The target is myosin binding protein C, slow type.

Target sequence: GSSGSSGTSPPTLLTVDSVTDTTVTMRWRPPDHIGAAGLDGYVLEYCFEGTEDWIVANKDLIDKTKFTITGLPTDAKIFVRVKAVNAAGASEPKYYSQPILVKESGPSSG

Starting nanobody, numbered sequentially along the chain: QVQLQESGGGLVQPGGSLRLSCIASGRSFSDYDVGWFRQVPGKERTFVSGIRSDDDRTYYVNSVKGRFTISRDRAKNTVYLQMNSLKPEDTAVYYCAAWQRYKSGVYWGQGTQVTVSS

Nothing here has been made or tested; all structures and binding effects are computed predictions.

Suppose the starting nanobody, our first reference, acquires V106->F in CDR3. Which way does binding move?

Result: Downward, the prediction says. V106 rests against target P73, whereas the phenylalanine candidate cannot be placed reliably on the target. The ring may be too bulky for this spot.

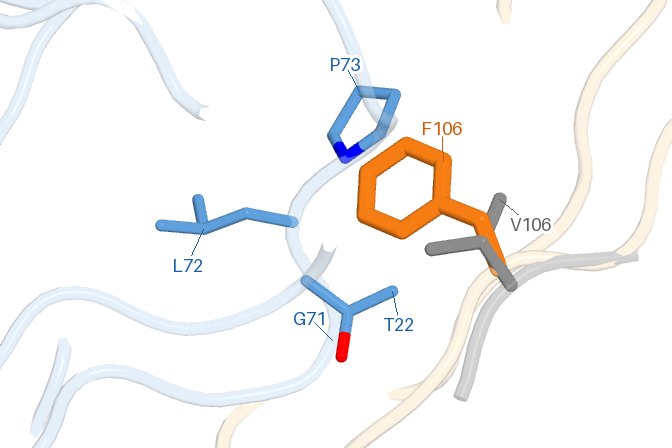
V106->F overlaid on the reference pose, with the old side chain gray, the new one orange, and target T22, G71, L72 and P73 blue. Each close-up shows one of several predicted models, with close polar atoms joined by dashes; the discussion ignores those that don't recur across predictions.

If only mutations that improve binding are worth keeping, does S104->N in CDR3 qualify?

Result: It does; predicted binding rises. S104 has no consistent contact, while asparagine just reaches target T23 and T70. Elsewhere, binder R45 gains a salt bridge to target D75, so the benefit may be partly indirect. This candidate becomes the reference.

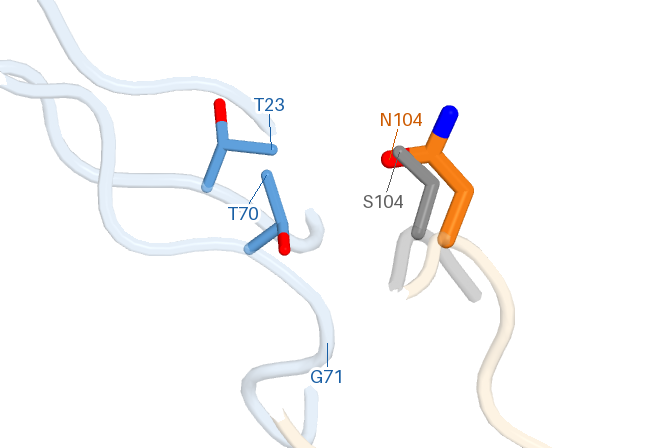
S104->N beside target T23, T70 and G71.

Does W99->V in CDR3 make the binder less sticky?

Result: Yes, it is predicted to be far less sticky. W99 lies against target F48, G71 and P73, and with valine no dependable pose emerges. A small branched side chain probably cannot cover the nonpolar surface that tryptophan spans.

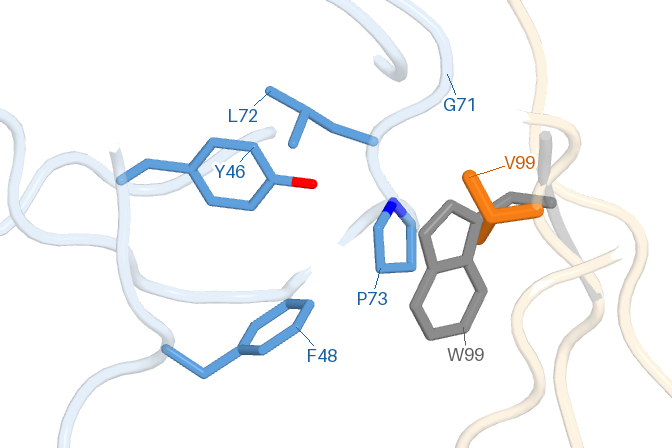
W99->V overlaid on the reference pose, near target F48, G71 and P73.

Would W99->H + N104->H, both in CDR3, give a stronger or a weaker candidate?

Result: Much weaker, by prediction. The pair replaces the tryptophan lying on target F48, G71 and P73 and the asparagine grazing target T23 and T70, leaving the binding arrangement uncertain. Given W99->V, losing tryptophan is the likelier cause, although N104->H may contribute.

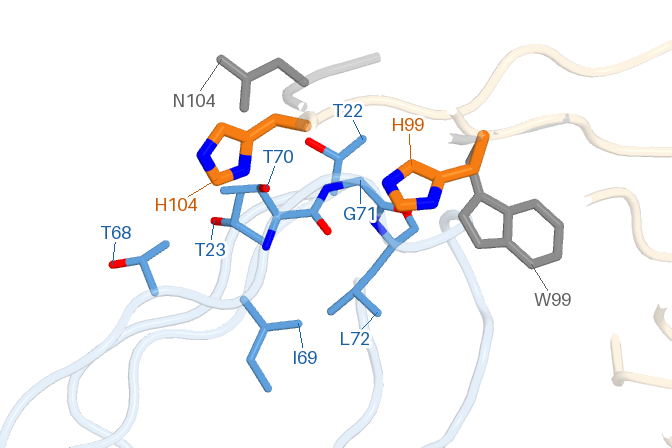
W99->H + N104->H overlaid on the reference pose, near target T23, T70 and G71.

Is Y59->R + V106->I, in CDR2 and CDR3 respectively, likely to strengthen binding?

Result: No, it is expected to weaken it. In the reference, Y59 meets target F48, D53 and I55, and V106 meets target T22 and P73. Arginine could in principle pair with D53, but no reliable structure supports that or shows which mutation hurts.

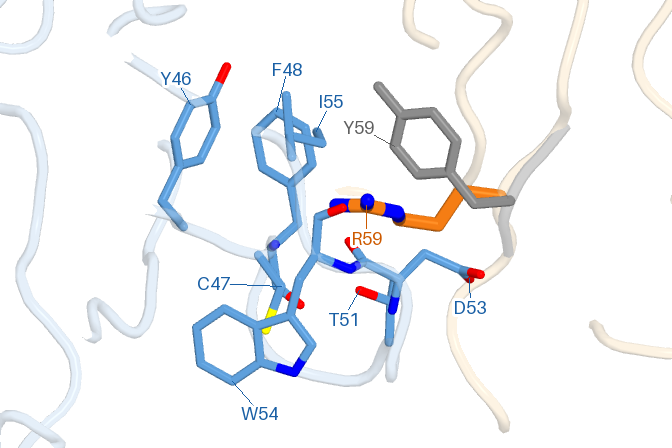
Y59->R overlaid on the reference pose, near target F48, D53 and I55.

If you try Y59->W alone, what do you anticipate?

Result: A decline in predicted binding. Tryptophan is aromatic like tyrosine, yet the candidate finds no convincing pose. Its larger rings may fit poorly against target F48, D53 and I55.

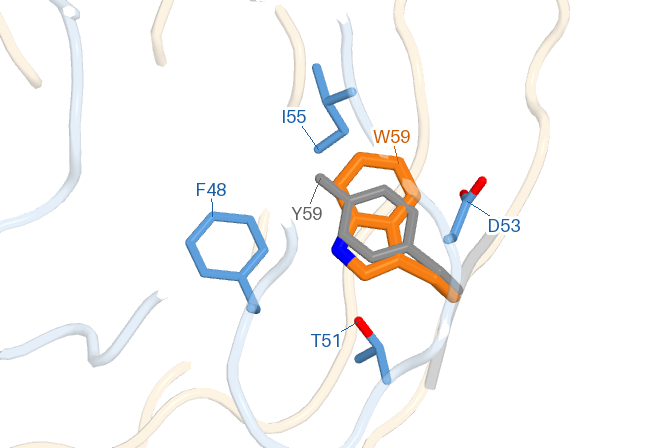
Y59->W with target F48, T51, D53 and I55.

Imagine the reference gains R101->N in CDR3. Where does binding go?

Result: Probably nowhere; the prediction is flat. R101 only brushes target Y46, I55 and V56, while asparagine makes a hydrogen bond to Y46. Such a bond may merely repay the cost of displacing water. R101 stays.

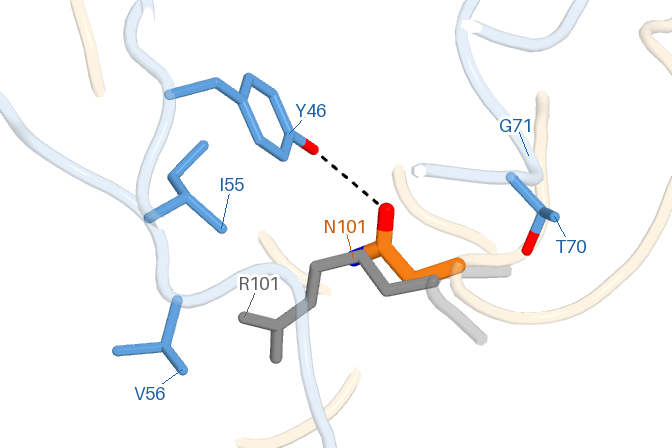
R101->N with target Y46, I55 and V56.

With a budget only for better binding, does Y59->I + V106->N make the cut?

Result: It does, with a large predicted gain. In CDR2, I59 keeps the contacts with target D53 and I55 and trades F48 for T51. In CDR3, N106 replaces packing against target T22 and P73 with a hydrogen bond to the backbone of target L72, which valine's side chain cannot make. Either mutation or both may be responsible, and both enter the reference.

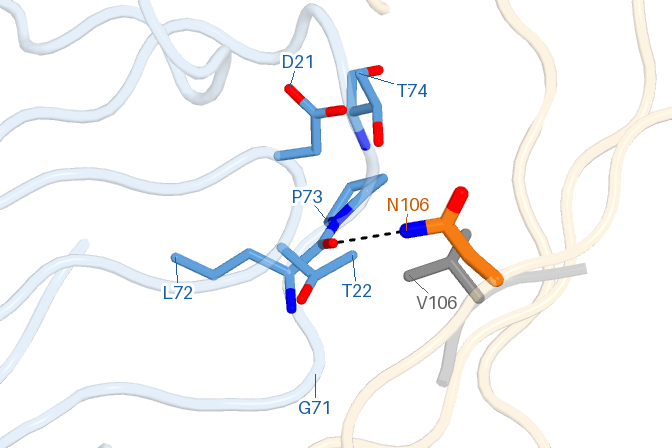
V106->N with target T22, L72, P73 and T74.

With R57->N in CDR2 and a change in CDR3, does the candidate R57->N + N104->Y lose its grip?

Result: No, the modelled grip is about equal. N57 gives up arginine's salt bridge to target D53, while Y104 settles against target T23 and T70, which asparagine only skims. The effects may cancel, or both may be small. Neither mutation is kept.

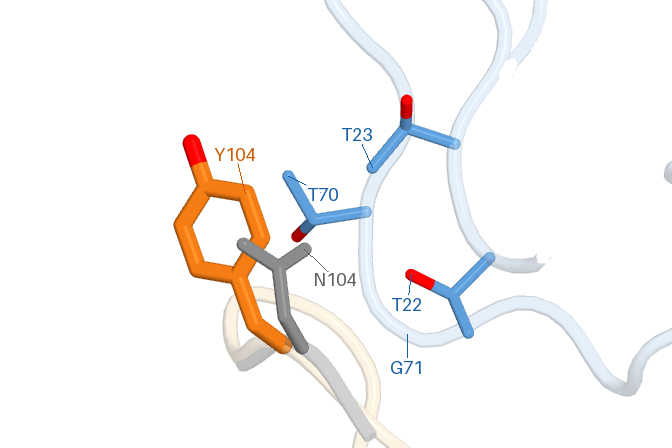
N104->Y with target T22, T23, T70 and G71.

Is a candidate carrying I59->K in CDR2 stronger or weaker?

Result: Far weaker, as computed. I59 fits against target T51, D53 and I55. Lysine keeps only T51, bonding to its backbone, and forms no salt bridge with D53. The binder also shifts: framework E44 and R45 pick up packing contacts, but F37 leaves target P73, F47 leaves target F48, and N62 loses its backbone bond to target G50. A nearby acid evidently does not ensure a home for positive charge.

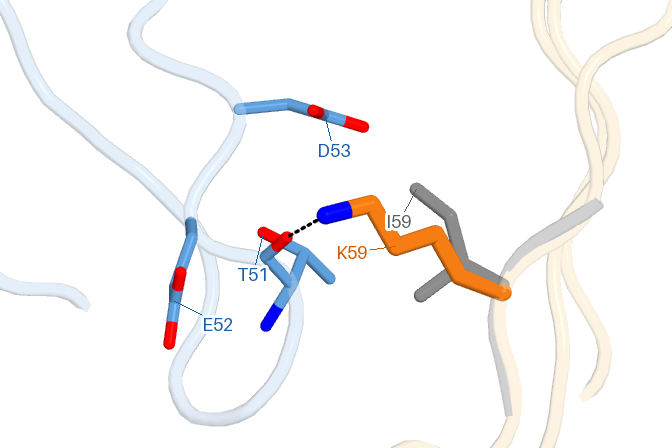
I59->K near target T51, E52 and D53, with the old binder overlaid on the new pose.

Is G105->R in CDR3 likely to tighten binding?

Result: Yes, tighter binding is predicted, and R105 joins the reference. Glycine lightly touches target T22, and arginine has no lasting partner on the target, so the contacts do not explain the gain.

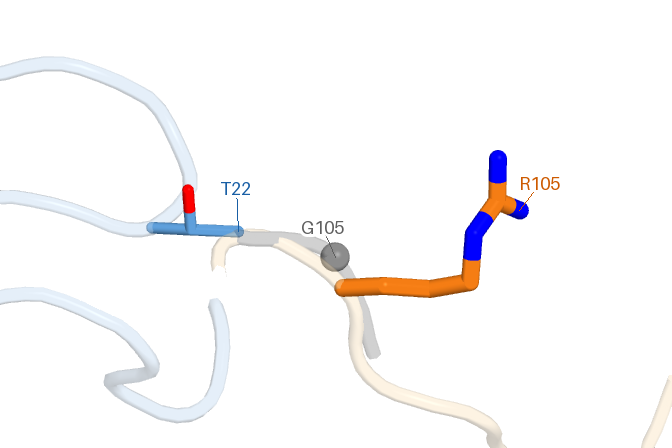
G105->R beside target T22.

What would you expect from Y102->T + K103->S in CDR3?

Result: An improvement in predicted binding, and both are carried forward. T102 loses tyrosine's contact with target K59, and S103 only grazes target G71, where K103 makes a backbone hydrogen bond. Further along the loop, however, the N104 backbone now bonds to target T22, while N106 leans on target P73 and bonds to the T74 backbone. The smaller residues may let their neighbours seat better.

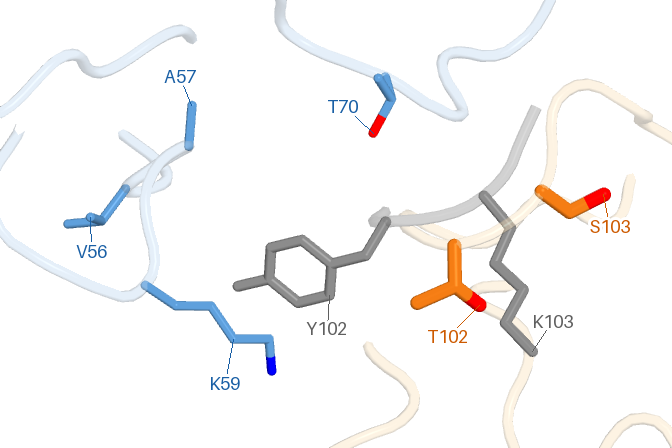
Y102->T + K103->S with target V56, A57, K59 and T70.

If the reference takes on I59->L + N106->H, which direction does binding go?

Result: Sharply downward, in the prediction. L59 meets target F48 and D53 but leaves T51 and I55. H106 loses asparagine's hydrogen bonds to target L72 and T74 and its packing against P73. Binder W99 also parts from target F48, and N104 loses its bond to target T22. Exact shape seems to matter, though the blame cannot be divided.

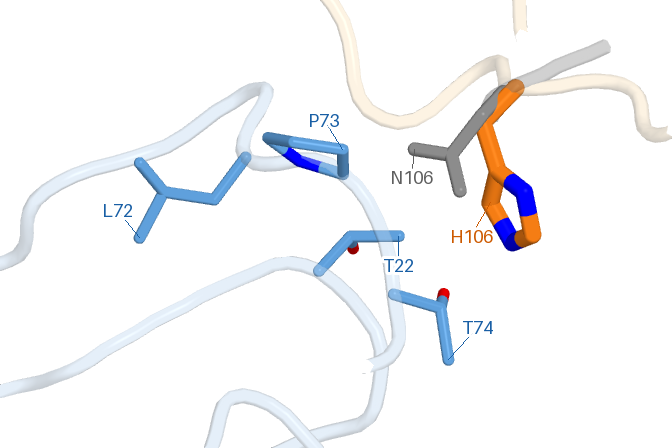
N106->H with target T22, L72, P73 and T74.

If a mutation must raise binding to earn its place, does N104->S in CDR3 earn one?

Result: It doesn't; computed binding is flat, and N104 stays. Both residues bond to target T22 through their backbone, which probably makes the side chain less important. Asparagine's earlier advantage appears to depend on the surrounding sequence.

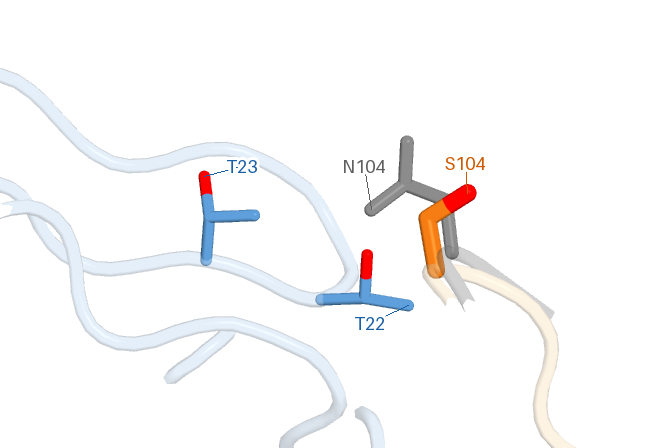
N104->S with target T22 and T23.

Does I59->T + R101->V, spanning CDR2 and CDR3, loosen the binder's hold?

Result: Yes, the predicted hold is much looser. T59 adds a hydrogen bond to target D53 but loses I55. V101 keeps the backbone bond to target T70 but lacks the bond arginine now makes to the backbone of target V56. Binder N104 moves from target T22 toward T70 and G71, and N106 stops bonding to target T74. Either mutation could drive the loss.

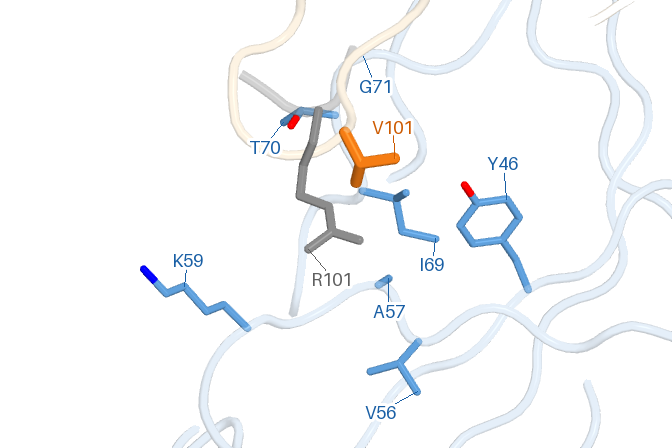
R101->V with target Y46, V56 and T70.

Would Q100->T in CDR3 make a stronger or a weaker binder?

Result: Neither; the two are modelled as equivalent. Each side chain makes only glancing contact with target G71, so there is probably little to gain or lose. Q100 remains.

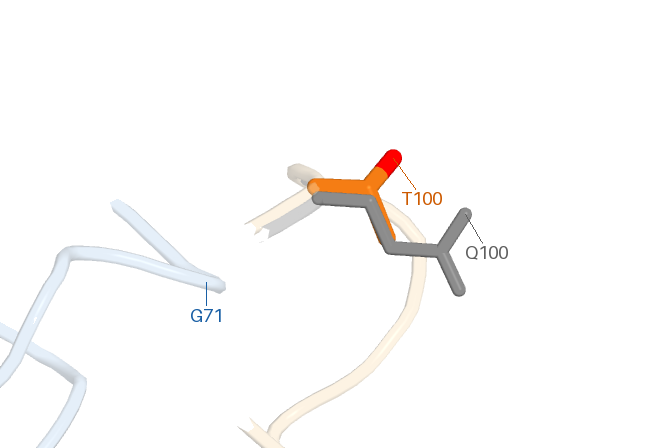
Q100->T beside target G71.

Is R57->F + S103->T, in CDR2 and CDR3, likely to strengthen binding?

Result: No, it is predicted to be neutral. F57 exchanges arginine's hydrogen bond to the backbone of target W54 for packing against D53, and T103 loses a faint contact with target G71. Binder N104 swaps its backbone bond to target T22 for side-chain bonds to T22 and G71. These look like even trades, and the reference stands.

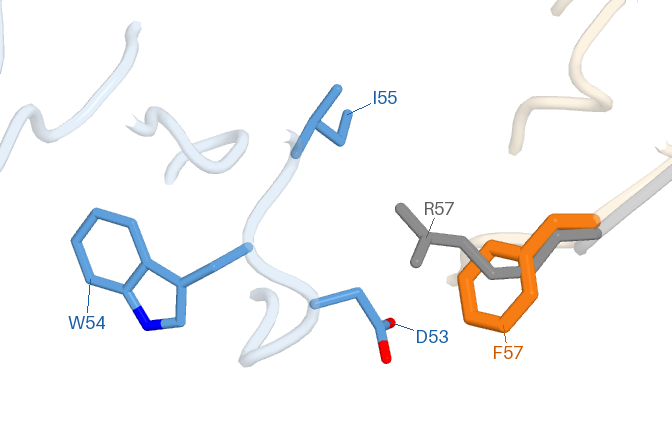
R57->F with target D53, W54 and I55.

What do you anticipate from I59->Y + N106->V, which restores the starting residues at both sites?

Result: A large decline in predicted binding. Y59 still meets target D53 and I55 but misses T51. V106 still rests on target P73 but cannot make asparagine's hydrogen bonds to L72 and T74. This supports the value of I59 and N106 together, again without separating them.

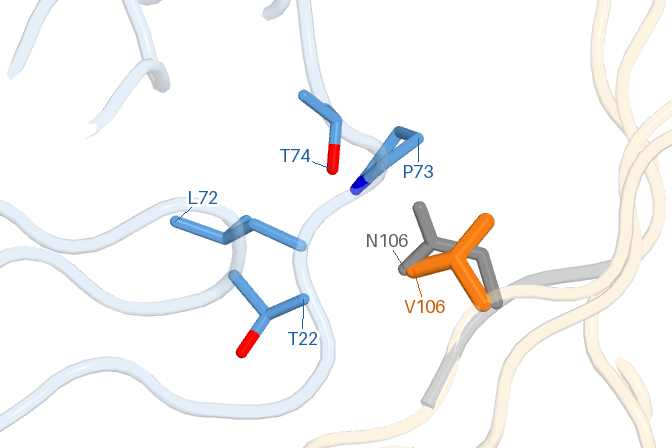
N106->V with target T22, L72, P73 and T74.

The best design carries Y59->I + Y102->T + K103->S + S104->N + G105->R + V106->N. It is predicted to bind far better than the starting nanobody, with a confidently modelled interface.

Final sequence: QVQLQESGGGLVQPGGSLRLSCIASGRSFSDYDVGWFRQVPGKERTFVSGIRSDDDRTIYVNSVKGRFTISRDRAKNTVYLQMNSLKPEDTAVYYCAAWQRTSNRNYWGQGTQVTVSS

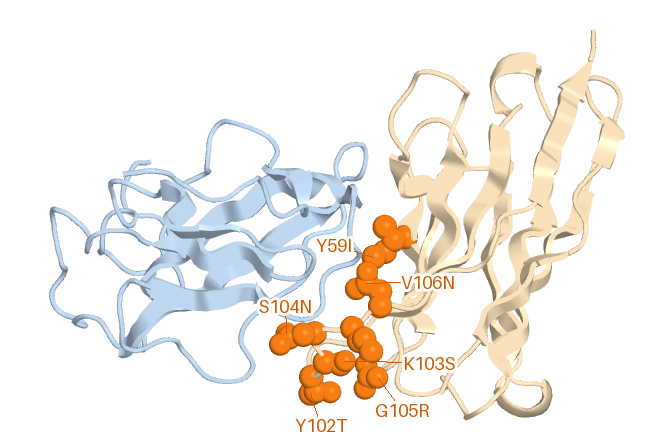
The whole final complex, with the target pale blue, the binder pale orange and the side chains that differ from the start as orange spheres.

So what does this target want from a binder? The predictions favor tryptophan at binder position 99, spread across target F48, G71 and P73. They also favor a compact, nonpolar isoleucine at 59, against target T51, D53 and I55, together with asparagine at 106, whose small amide bonds to target L72 and T74.

The framework supports these positions in the model. Binder F37 rests on target P73 and A76, F47 rests on target F48 and T51, and N62 bonds to target G50. Binder E44 and R45 form salt bridges with target K77 and D75, respectively. None of these framework residues is mutated here, so their importance is inferred from contacts alone.

In CDR3, the predictions favor the small polar pair T102 and S103, along with R105, although these have little direct contact with the target. Binder positions 57 and 100 appear tolerant of the changes tried, as does 104 once its backbone bonds to target T22.

The predictions argue against shrinking W99, placing lysine or tryptophan at 59, or placing phenylalanine at 106. Even leucine or threonine at 59 fares badly in the pairs tried. A new hydrogen bond is no assurance of better predicted binding, especially when contacts elsewhere are lost along with it.